# Fitting an antibody to a fungal inhibitor domain

A phenylalanine, surrounded by loops from both antibody chains, sat at the heart of this site on the Inhibitor I9 domain of subtilisin-like protease 9 from Arthroderma otae. Every structure and binding outcome here was computed, not measured.

Target sequence: SYIVVMKGAVTEAEFKDHQVWASRIHRRSKRDGAADGLDGLKTTFDFQGFKAYCGTFDKESIERITRSSDVDYVEADRVVKM

Starting antibody Fv: VH: QVQLQESGPGLVKPSETLSLTCTVSGGSIYRSFVFWGWIRQPPGKGLEWIGSIYHTGFASYNPSLKSRVTISVDTSKNQFSLKMNSMTAADTAVYYCARQQLAYIPGSPHTPLAALDYWGQGTLVTVSS VL: QSALTQPPSVSGAPGQRVAISCTGSSANIGAGNYVHWYQQLPRTAPKLLIYGNSNRPSGVPDRFSGSQSGTSASLVITGLQPEDEADYFCQSYDSSLKATVFGTGTKVTVL

Structure prediction before any mutation:
Amino acid sequence: SYIVVMKGAVTEAEFKDHQVWASRIHRRSKRDGAADGLDGLKTTFDFQGFKAYCGTFDKESIERITRSSDVDYVEADRVVKM
Amino acid sequence: QVQLQESGPGLVKPSETLSLTCTVSGGSIYRSFVFWGWIRQPPGKGLEWIGSIYHTGFASYNPSLKSRVTISVDTSKNQFSLKMNSMTAADTAVYYCARQQLAYIPGSPHTPLAALDYWGQGTLVTVSS
Amino acid sequence: QSALTQPPSVSGAPGQRVAISCTGSSANIGAGNYVHWYQQLPRTAPKLLIYGNSNRPSGVPDRFSGSQSGTSASLVITGLQPEDEADYFCQSYDSSLKATVFGTGTKVTVL
């Protein structure tokens, strides 16, 4: 599970385009059998200008996502409850 | 258990810069989906959010204050800080630091929970000549 | 300038029910953004009382409850106790301002 954090300059439209692209990466990887049991993009965040999403991706997919020019960084994720 | 403590001068002269530090103990400032915030309360008045910062240095600010506010983080000291330029008498207030916890609810809309779950005790800052 | 409006004060006798409204707009509560509530006892820091419209943190008595409908939210205190005399603030996120916003605050007086 990963958190993908977008760069500060990324617009809402660019964020949506990125989400579509990341979802396509996952679907291709799942079709190839590398992402069995993984969901891809699950939840998006847009809070106070902070744009991020979380999901479950295989290593090759997340490495490709990390190289996107719109991505600031990627972290391993844990769901946090109050 | 996370604890937050404000520190800094209680008296600031008009036109000078306020500098406050919040020290976080009982937990790491380096946490995903946690913002570290500054809130103020003029005597007898309500609460005003000043701004919040993520551990990476990404900060957001109240639009009405952003031109004179800078928030920074020092993860090696487990601290975050507020600088506010051009202080006036209207800026006299109790200043709080607080943890803003973002939380994911499965099946929820795109907006996360973003509650201020831990607060410092507050420090009074008076702007007087 | 507050994006969230609360009555300045409400009062009740011990054991009674009081309700505090938090009126927002389509840019904050009406945008689907959650409402949180804080209790501020005299000369103390605010304390999280309700989060995510209706959830109580550990240690908050069940006589405190929250709800949300449309562009507004409500905090209800049943079985009012003398120690509930405090200021209460709602808080949400305003999507237009891209900012955390607090309500104007309500003083609860126990008669």
């Amino acid at each position: 599970s990963y958190i993908v954090v977008m760069k500060g300059a990324v617009t809402e439209a660019e964020f949506k385009d990125h989400q579509v692209w990341a979802s396509r990466i996952h679907r291709r990887s799942k079709r190839d059998g590398a992402a069995d049991g993984l969901d891809g993009l699950k939840t998006t965040f847009d809070f106070q200008g902070f744009k991020a999403y979380c999901g479950t991706f295989d290593k090759e997919s997340i490495e490709r996502i990390t190289r996107s020019s719109d991505v600031d960084y990627v972290e391993a994720d844990r769901v946090v409850k109050m | 258990q996370v604890q937050l403590q404000e520190s800094g001068p209680g008296l600031v002269k008009p036109s000078e810069t306020l500098s406050l530090t919040c020290t976080v103990s009982g937990g790491s400032i380096y946490r995903s989906f946690v913002f570290w915030g500054w809130i103020r309360q003029p005597p007898g008045k309500g609460l005003e959010w000043i701004g919040s910062i993520y551990h990476t240095g990404f900060a957001s600010y109240n639009p009405s204050l952003k031109s004179r506010v800078t928030i920074s983080v020092d993860t090696s000291k487990n601290q975050f800080s507020l600088k506010m330029n051009s202080m006036t008498a209207a800026d006299t207030a109790v200043y709080y630091c607080a943890r803003q916890q973002l939380a994911y609810i499965p099946g929820s809309p795109h907006t996360p929970l973003a509650a201020l779950d831990y607060w410092g005790q507050g420090t009074l800052v008076t702007v007087s000549s | 300038q507050s994006a969230l409006t609360q009555p300045p004060s409400v009062s009740g006798a011990p054991g009674q029910r009081v309700a505090i409204s938090c009126t927002g707009s389509s840019a904050n509560i009406g945008a689907g953004n959650y409402v949180h509530w804080y209790q501020q006892l005299p000369r103390t820091a605010p304390k999280l009382l309700i989060y995510g419209n209706s959830n109580r943190p550990s240690g908050v008595p069940d006589r405190f409850s929250g709800s949300q409908s449309g562009t507004s939210a409500s905090l209800v205190i049943t079985g009012l106790q003398p120690e509930d005399e405090a200021d209460y603030f709602c808080q949400s996120y305003d999507s237009s301002l891209k900012a955390t916003v607090f309500g104007t605050g309500t003083k609860v007086t126990v008669l």

H: and L: mark heavy- and light-chain residues, numbered sequentially along each chain; target residues have no prefix. That central residue, Phe47, formed an aromatic patch with Phe45 and Phe50, flanked by polar Gln48 and Glu75. Each mutant was built on and compared with the baseline, the best design so far.

## H:threonine 56 to valine and H:leucine 102 to phenylalanine

These mutations, in CDR-H2 and CDR-H3, were predicted to destabilize the complex and were dropped. H:Thr56 had rested against Tyr73, and H:Leu102 against Phe47. The mutant could not be placed reliably, leaving its contacts and each mutation's role unknown.

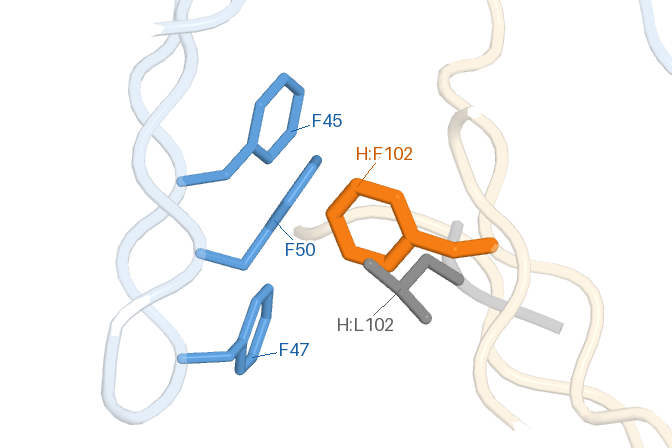
H:leucine 102 to phenylalanine, with the old side chain gray, the new one orange, and target Phe45, Phe47 and Phe50 blue. These views use one predicted model apiece and draw its polar contacts as dashes; the discussion ignores those that don't recur across predictions.

## H:serine 32 to threonine and H:phenylalanine 33 to methionine

Computed binding held steady with this CDR-H1 pair, so the baseline stood. H:Thr32 preserved the hydrogen bond to Glu75, while H:Met33 covered Ile3, Phe45 and Phe50 as phenylalanine had. Extra packing, including H:Thr32 against Tyr73, brought no evident benefit.

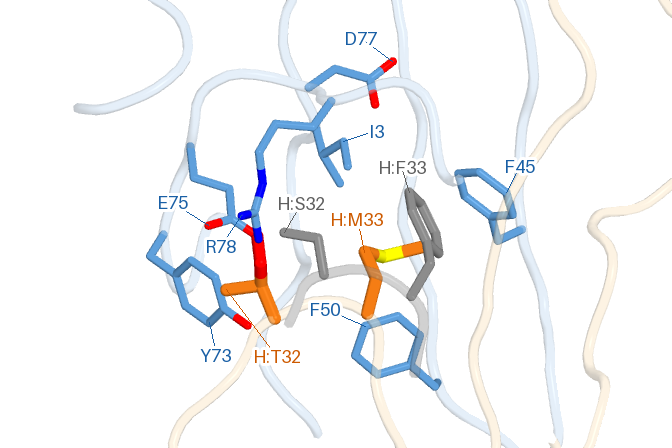
H:serine 32 to threonine and H:phenylalanine 33 to methionine, with Ile3, Phe45, Phe50 and Glu75.

## H:phenylalanine 35 to tyrosine

Adding a hydroxyl to this CDR-H1 ring was predicted to diminish binding, and phenylalanine stayed. H:Phe35 had lain against Phe50. Burying a polar group there may be costly, though the mutant's placement was too uncertain to tell.

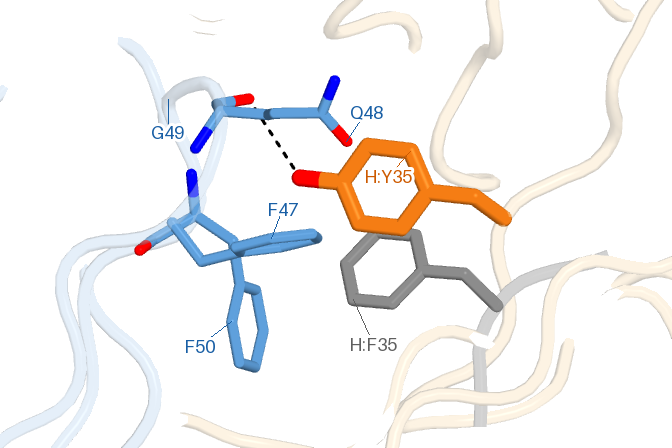
H:phenylalanine 35 to tyrosine, beside Phe47 and Phe50.

## H:tyrosine 54 to tryptophan

A larger ring at this CDR-H2 position left computed binding about level and was not adopted. Tyrosine had touched Phe50 and Tyr73; tryptophan kept the former contact and hydrogen-bonded to the latter, apparently an even trade.

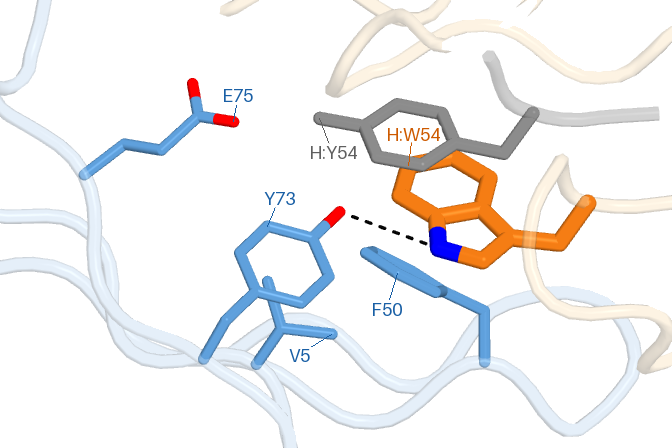
H:tyrosine 54 to tryptophan, with Phe50, Tyr73 and Glu75.

## H:tyrosine 104 to valine and L:threonine 100 to leucine

Computed binding went down with these CDR-H3 and CDR-L3 mutations, and both were discarded. H:Tyr104 had covered Thr43 and Phe45, while L:Thr100 had hydrogen-bonded to Gln48 through both backbone and side chain. Valine offers less surface and leucine lacks a hydroxyl, so either could have hurt, but no dependable structure emerged.

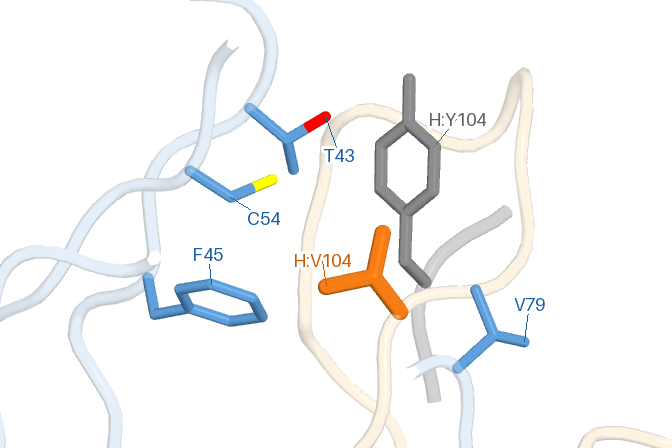
H:tyrosine 104 to valine, near Thr43 and Phe45.

## L:tyrosine 93 to glutamate

This CDR-L3 mutation was predicted to stabilize the complex and entered the baseline. Tyrosine had contacted Phe47 and Gln48, hydrogen-bonding to the latter's backbone. Glutamate still touched Phe47 but bonded to the Gln48 side chain. A carboxylate is a good acceptor for a glutamine amide, which may have outweighed the lost backbone bond from L:Thr100. Elsewhere, H:Tyr54 traded its Tyr73 contact for a hydrogen bond to Glu75.

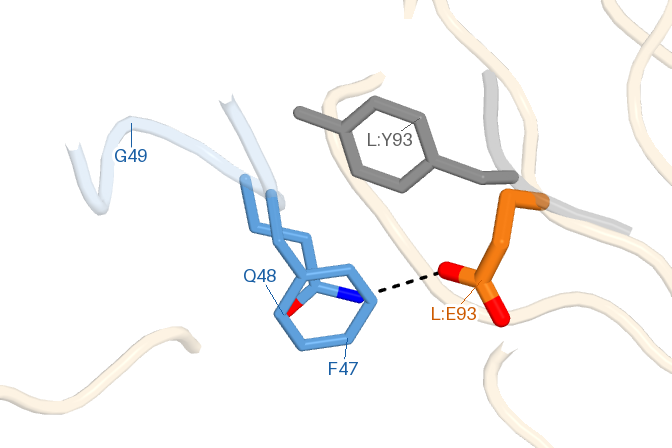
L:tyrosine 93 to glutamate, with Phe47, Gln48 and Gly49.

## H:phenylalanine 58 to leucine

Leucine at this CDR-H2 position made little difference to predicted binding and was not retained. It met Gly49 and Phe50 just as phenylalanine had, suggesting that a ring was dispensable. H:Leu102 gained contact with Phe50, while hydrogen bonds from H:Tyr54 and H:Ser60 disappeared.

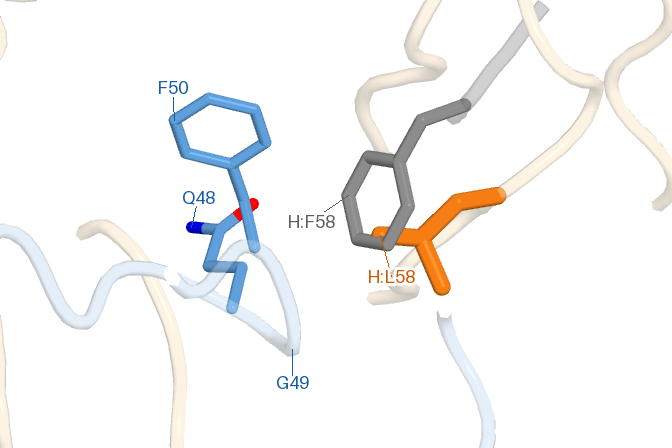
H:phenylalanine 58 to leucine, beside Gly49 and Phe50.

## H:phenylalanine 33 to leucine and H:alanine 103 to serine

Computed binding went up sharply with this CDR-H1 and CDR-H3 pair, and both joined the baseline. H:Leu33 kept the contacts with Ile3 and Phe45 using a smaller side chain. H:Ala103 had leaned on Met82, whereas serine only grazed Phe45 in this model, and H:Tyr54 settled against Glu75. An easier fit was plausible, but this mutant could not apportion the credit.

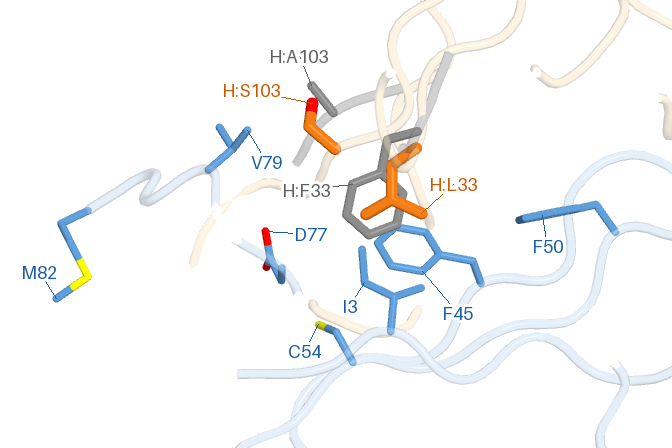
H:phenylalanine 33 to leucine and H:alanine 103 to serine, with Ile3, Phe45 and Met82.

## H:phenylalanine 58 to tyrosine

Tyrosine here was predicted to destabilize the complex, so the baseline kept phenylalanine. The ring stayed on Phe50, lost Gly49, and gained hydrogen bonds to the backbone of Gln48 and Phe50. Those bonds perhaps failed to repay the cost of stripping water from the hydroxyl.

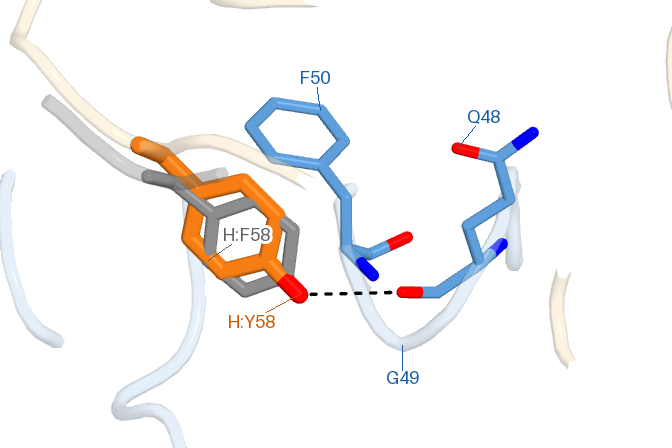
H:phenylalanine 58 to tyrosine, with Gln48, Gly49 and Phe50.

## H:tyrosine 54 to tryptophan and H:histidine 110 to arginine

Together, these mutations were predicted to diminish binding greatly, and neither was kept. H:Trp54 touched Phe50 and Tyr73 but lost tyrosine's packing and hydrogen bond with Glu75. In CDR-H3, H:His110 had brushed Thr44, and arginine brushed Thr43 instead. The antibody also shifted on the target, and H:Thr56 lost its bond to Tyr73. Since tryptophan had been tolerated earlier, the cause could have been arginine, the Glu75 bond that tyrosine had since acquired, or both.

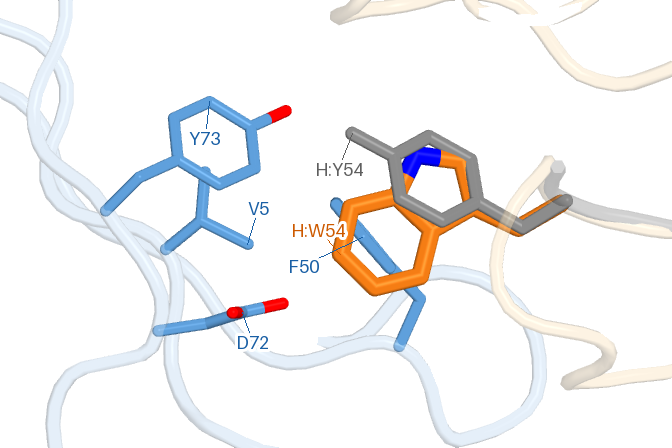
H:tyrosine 54 to tryptophan near Phe50 and Tyr73, with the old binder overlaid on the new pose.

## H:proline 112 to threonine

This CDR-H3 mutation was predicted to boost binding and was carried forward. Threonine preserved proline's contact with Phe45 and added a hydrogen bond to the backbone of Asp46. Unlike proline, it can donate hydrogen bonds, which probably suited this strand of the target.

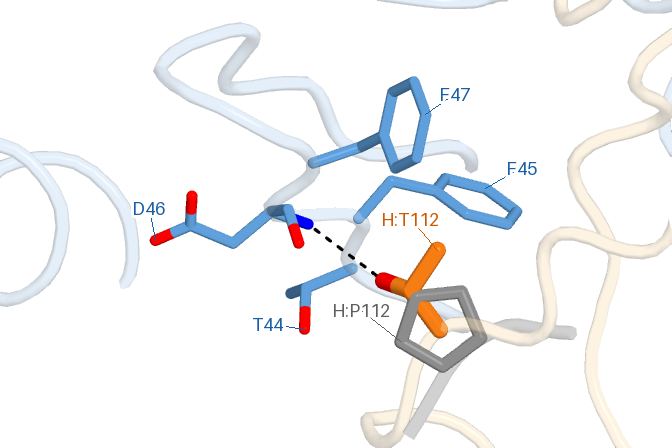
H:proline 112 to threonine, alongside Phe45, Asp46 and Phe47.

## H:phenylalanine 58 to tyrosine and H:aspartate 117 to glutamate

Computed binding hardly moved with this pair, leaving the baseline unchanged. H:Tyr58 again exchanged the Gly49 contact for backbone bonds to Gln48 and Phe50. Neither H:Asp117 nor its replacement in CDR-H3 engaged the target consistently. The contacts did not explain why tyrosine's earlier penalty vanished.

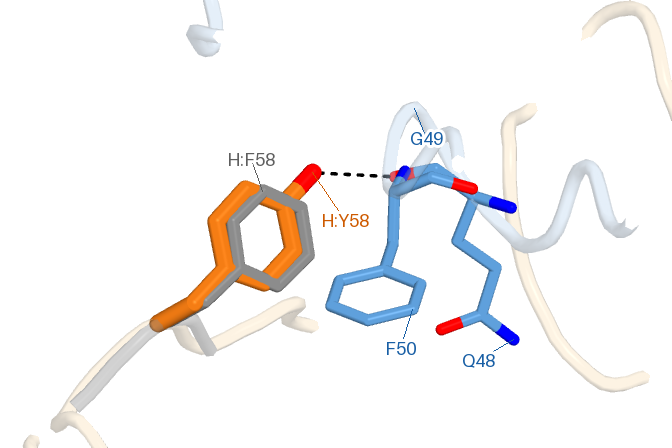
H:phenylalanine 58 to tyrosine, beside Gln48, Gly49 and Phe50.

## H:leucine 33 to phenylalanine

Restoring the original ring sent computed binding steeply down, and leucine stayed. Phenylalanine reached Phe50 and Ala52 as well as Ile3 and Phe45, but H:Tyr54 lost its packing against Glu75 and H:His110 its hydrogen bond to Thr44. The extra bulk may have disturbed the wider fit. This reversal isolated H:Leu33 as an important contributor.

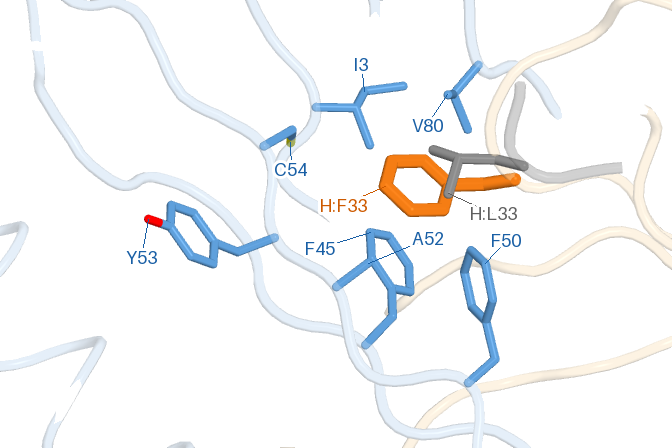
H:leucine 33 to phenylalanine, among Ile3, Phe45, Phe50 and Ala52.

## H:leucine 102 to isoleucine

Swapping isomers in CDR-H3 was predicted to destabilize the complex, and the mutant was set aside. Leucine had bridged Phe47 and Phe50, whereas isoleucine met Phe45 and Phe47. With hydrophobicity so similar, side-chain shape was the likely difference.

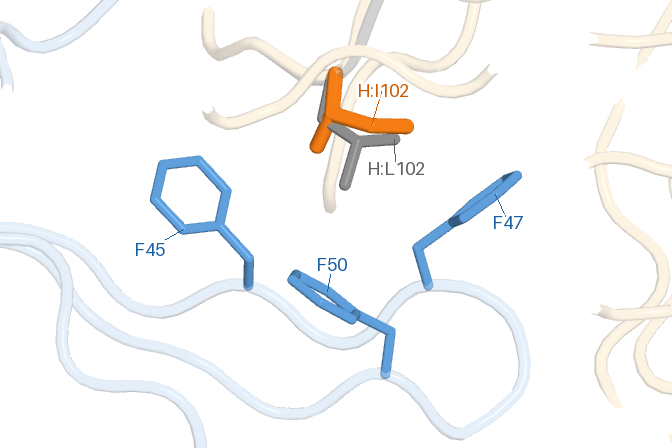
H:leucine 102 to isoleucine, with Phe45, Phe47 and Phe50.

## H:leucine 33 to arginine

With arginine here, computed binding went down, so the baseline held. The side chain kept Phe45, left Ile3, reached Cys54 and formed a salt bridge with Asp77. Meanwhile, H:Ser32 switched its hydrogen bond from Glu75 to the Arg78 backbone, and H:His110 released Thr44. The charge pair apparently could not cover those losses.

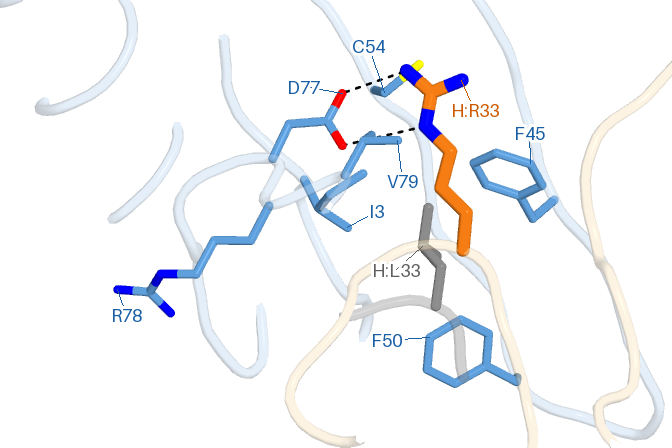
H:leucine 33 to arginine, with Ile3, Phe45, Cys54 and Asp77.

## H:serine 103 to tyrosine

This CDR-H3 mutation was predicted to diminish binding and was rejected. In the current baseline, serine hydrogen-bonded to the backbone of Val80 and Met82. Tyrosine simply lay against Met82, and the bond from H:His110 to Thr44 was lost. Its hydroxyl probably sat too far out to replace serine's.

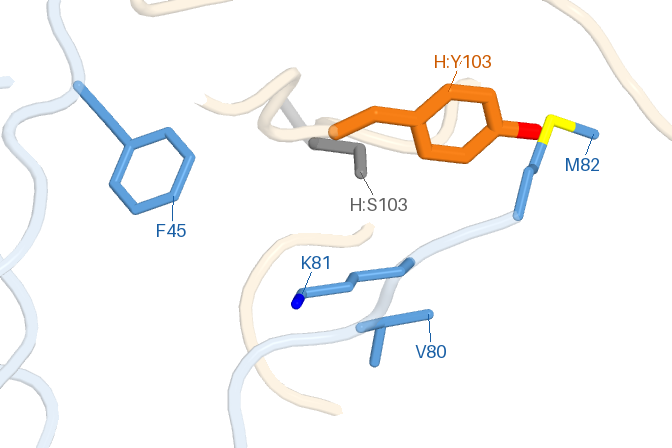
H:serine 103 to tyrosine, near Val80, Lys81 and Met82.

## The resulting design

The best design combined L:tyrosine 93 to glutamate, H:phenylalanine 33 to leucine, H:alanine 103 to serine and H:proline 112 to threonine. Its computed binding was far above the starting antibody's, and its interface was modelled with confidence.

Final sequence: VH: QVQLQESGPGLVKPSETLSLTCTVSGGSIYRSLVFWGWIRQPPGKGLEWIGSIYHTGFASYNPSLKSRVTISVDTSKNQFSLKMNSMTAADTAVYYCARQQLSYIPGSPHTTLAALDYWGQGTLVTVSS VL: QSALTQPPSVSGAPGQRVAISCTGSSANIGAGNYVHWYQQLPRTAPKLLIYGNSNRPSGVPDRFSGSQSGTSASLVITGLQPEDEADYFCQSEDSSLKATVFGTGTKVTVL

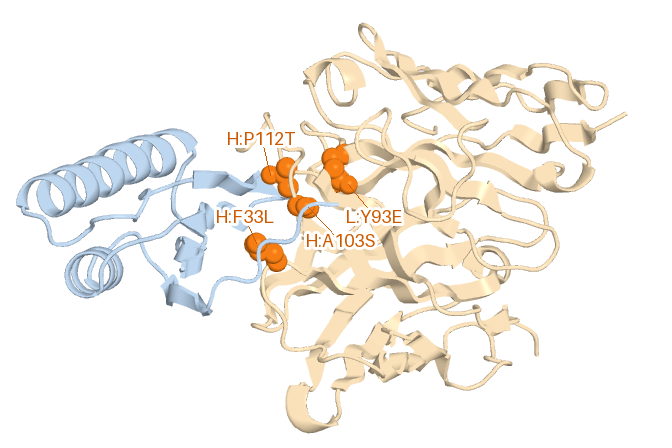
The whole final complex, with the target pale blue, the binder pale orange and the mutated side chains as orange spheres.

## What this target wants

The predictions favored well-fitted hydrophobic side chains over the aromatic patch: compact H:Leu33 against Ile3 and Phe45, and H:Leu102 and H:Phe35 against Phe47 and Phe50. Beside Gly49, either H:Phe58 or leucine served.

Around that core, they favored hydrogen-bonding partners: L:Glu93 for Gln48 and H:Thr112 for the Asp46 backbone. Small, polar H:Ser103 met the Val80 and Met82 backbone, although its advantage over alanine was never isolated. The best model also kept H:Ser32, H:Tyr54 and H:His55 bonded to Glu75, and H:Ser60 and L:Thr100 to Gln48.

The predictions argued against replacing H:Leu33 with phenylalanine or arginine, moving the branch of H:Leu102, enlarging H:Ser103 to tyrosine, or adding a hydroxyl to H:Phe35. A hydroxyl on H:Phe58 was neutral at best. On this surface, extra contacts often failed to improve computed binding when they displaced existing ones.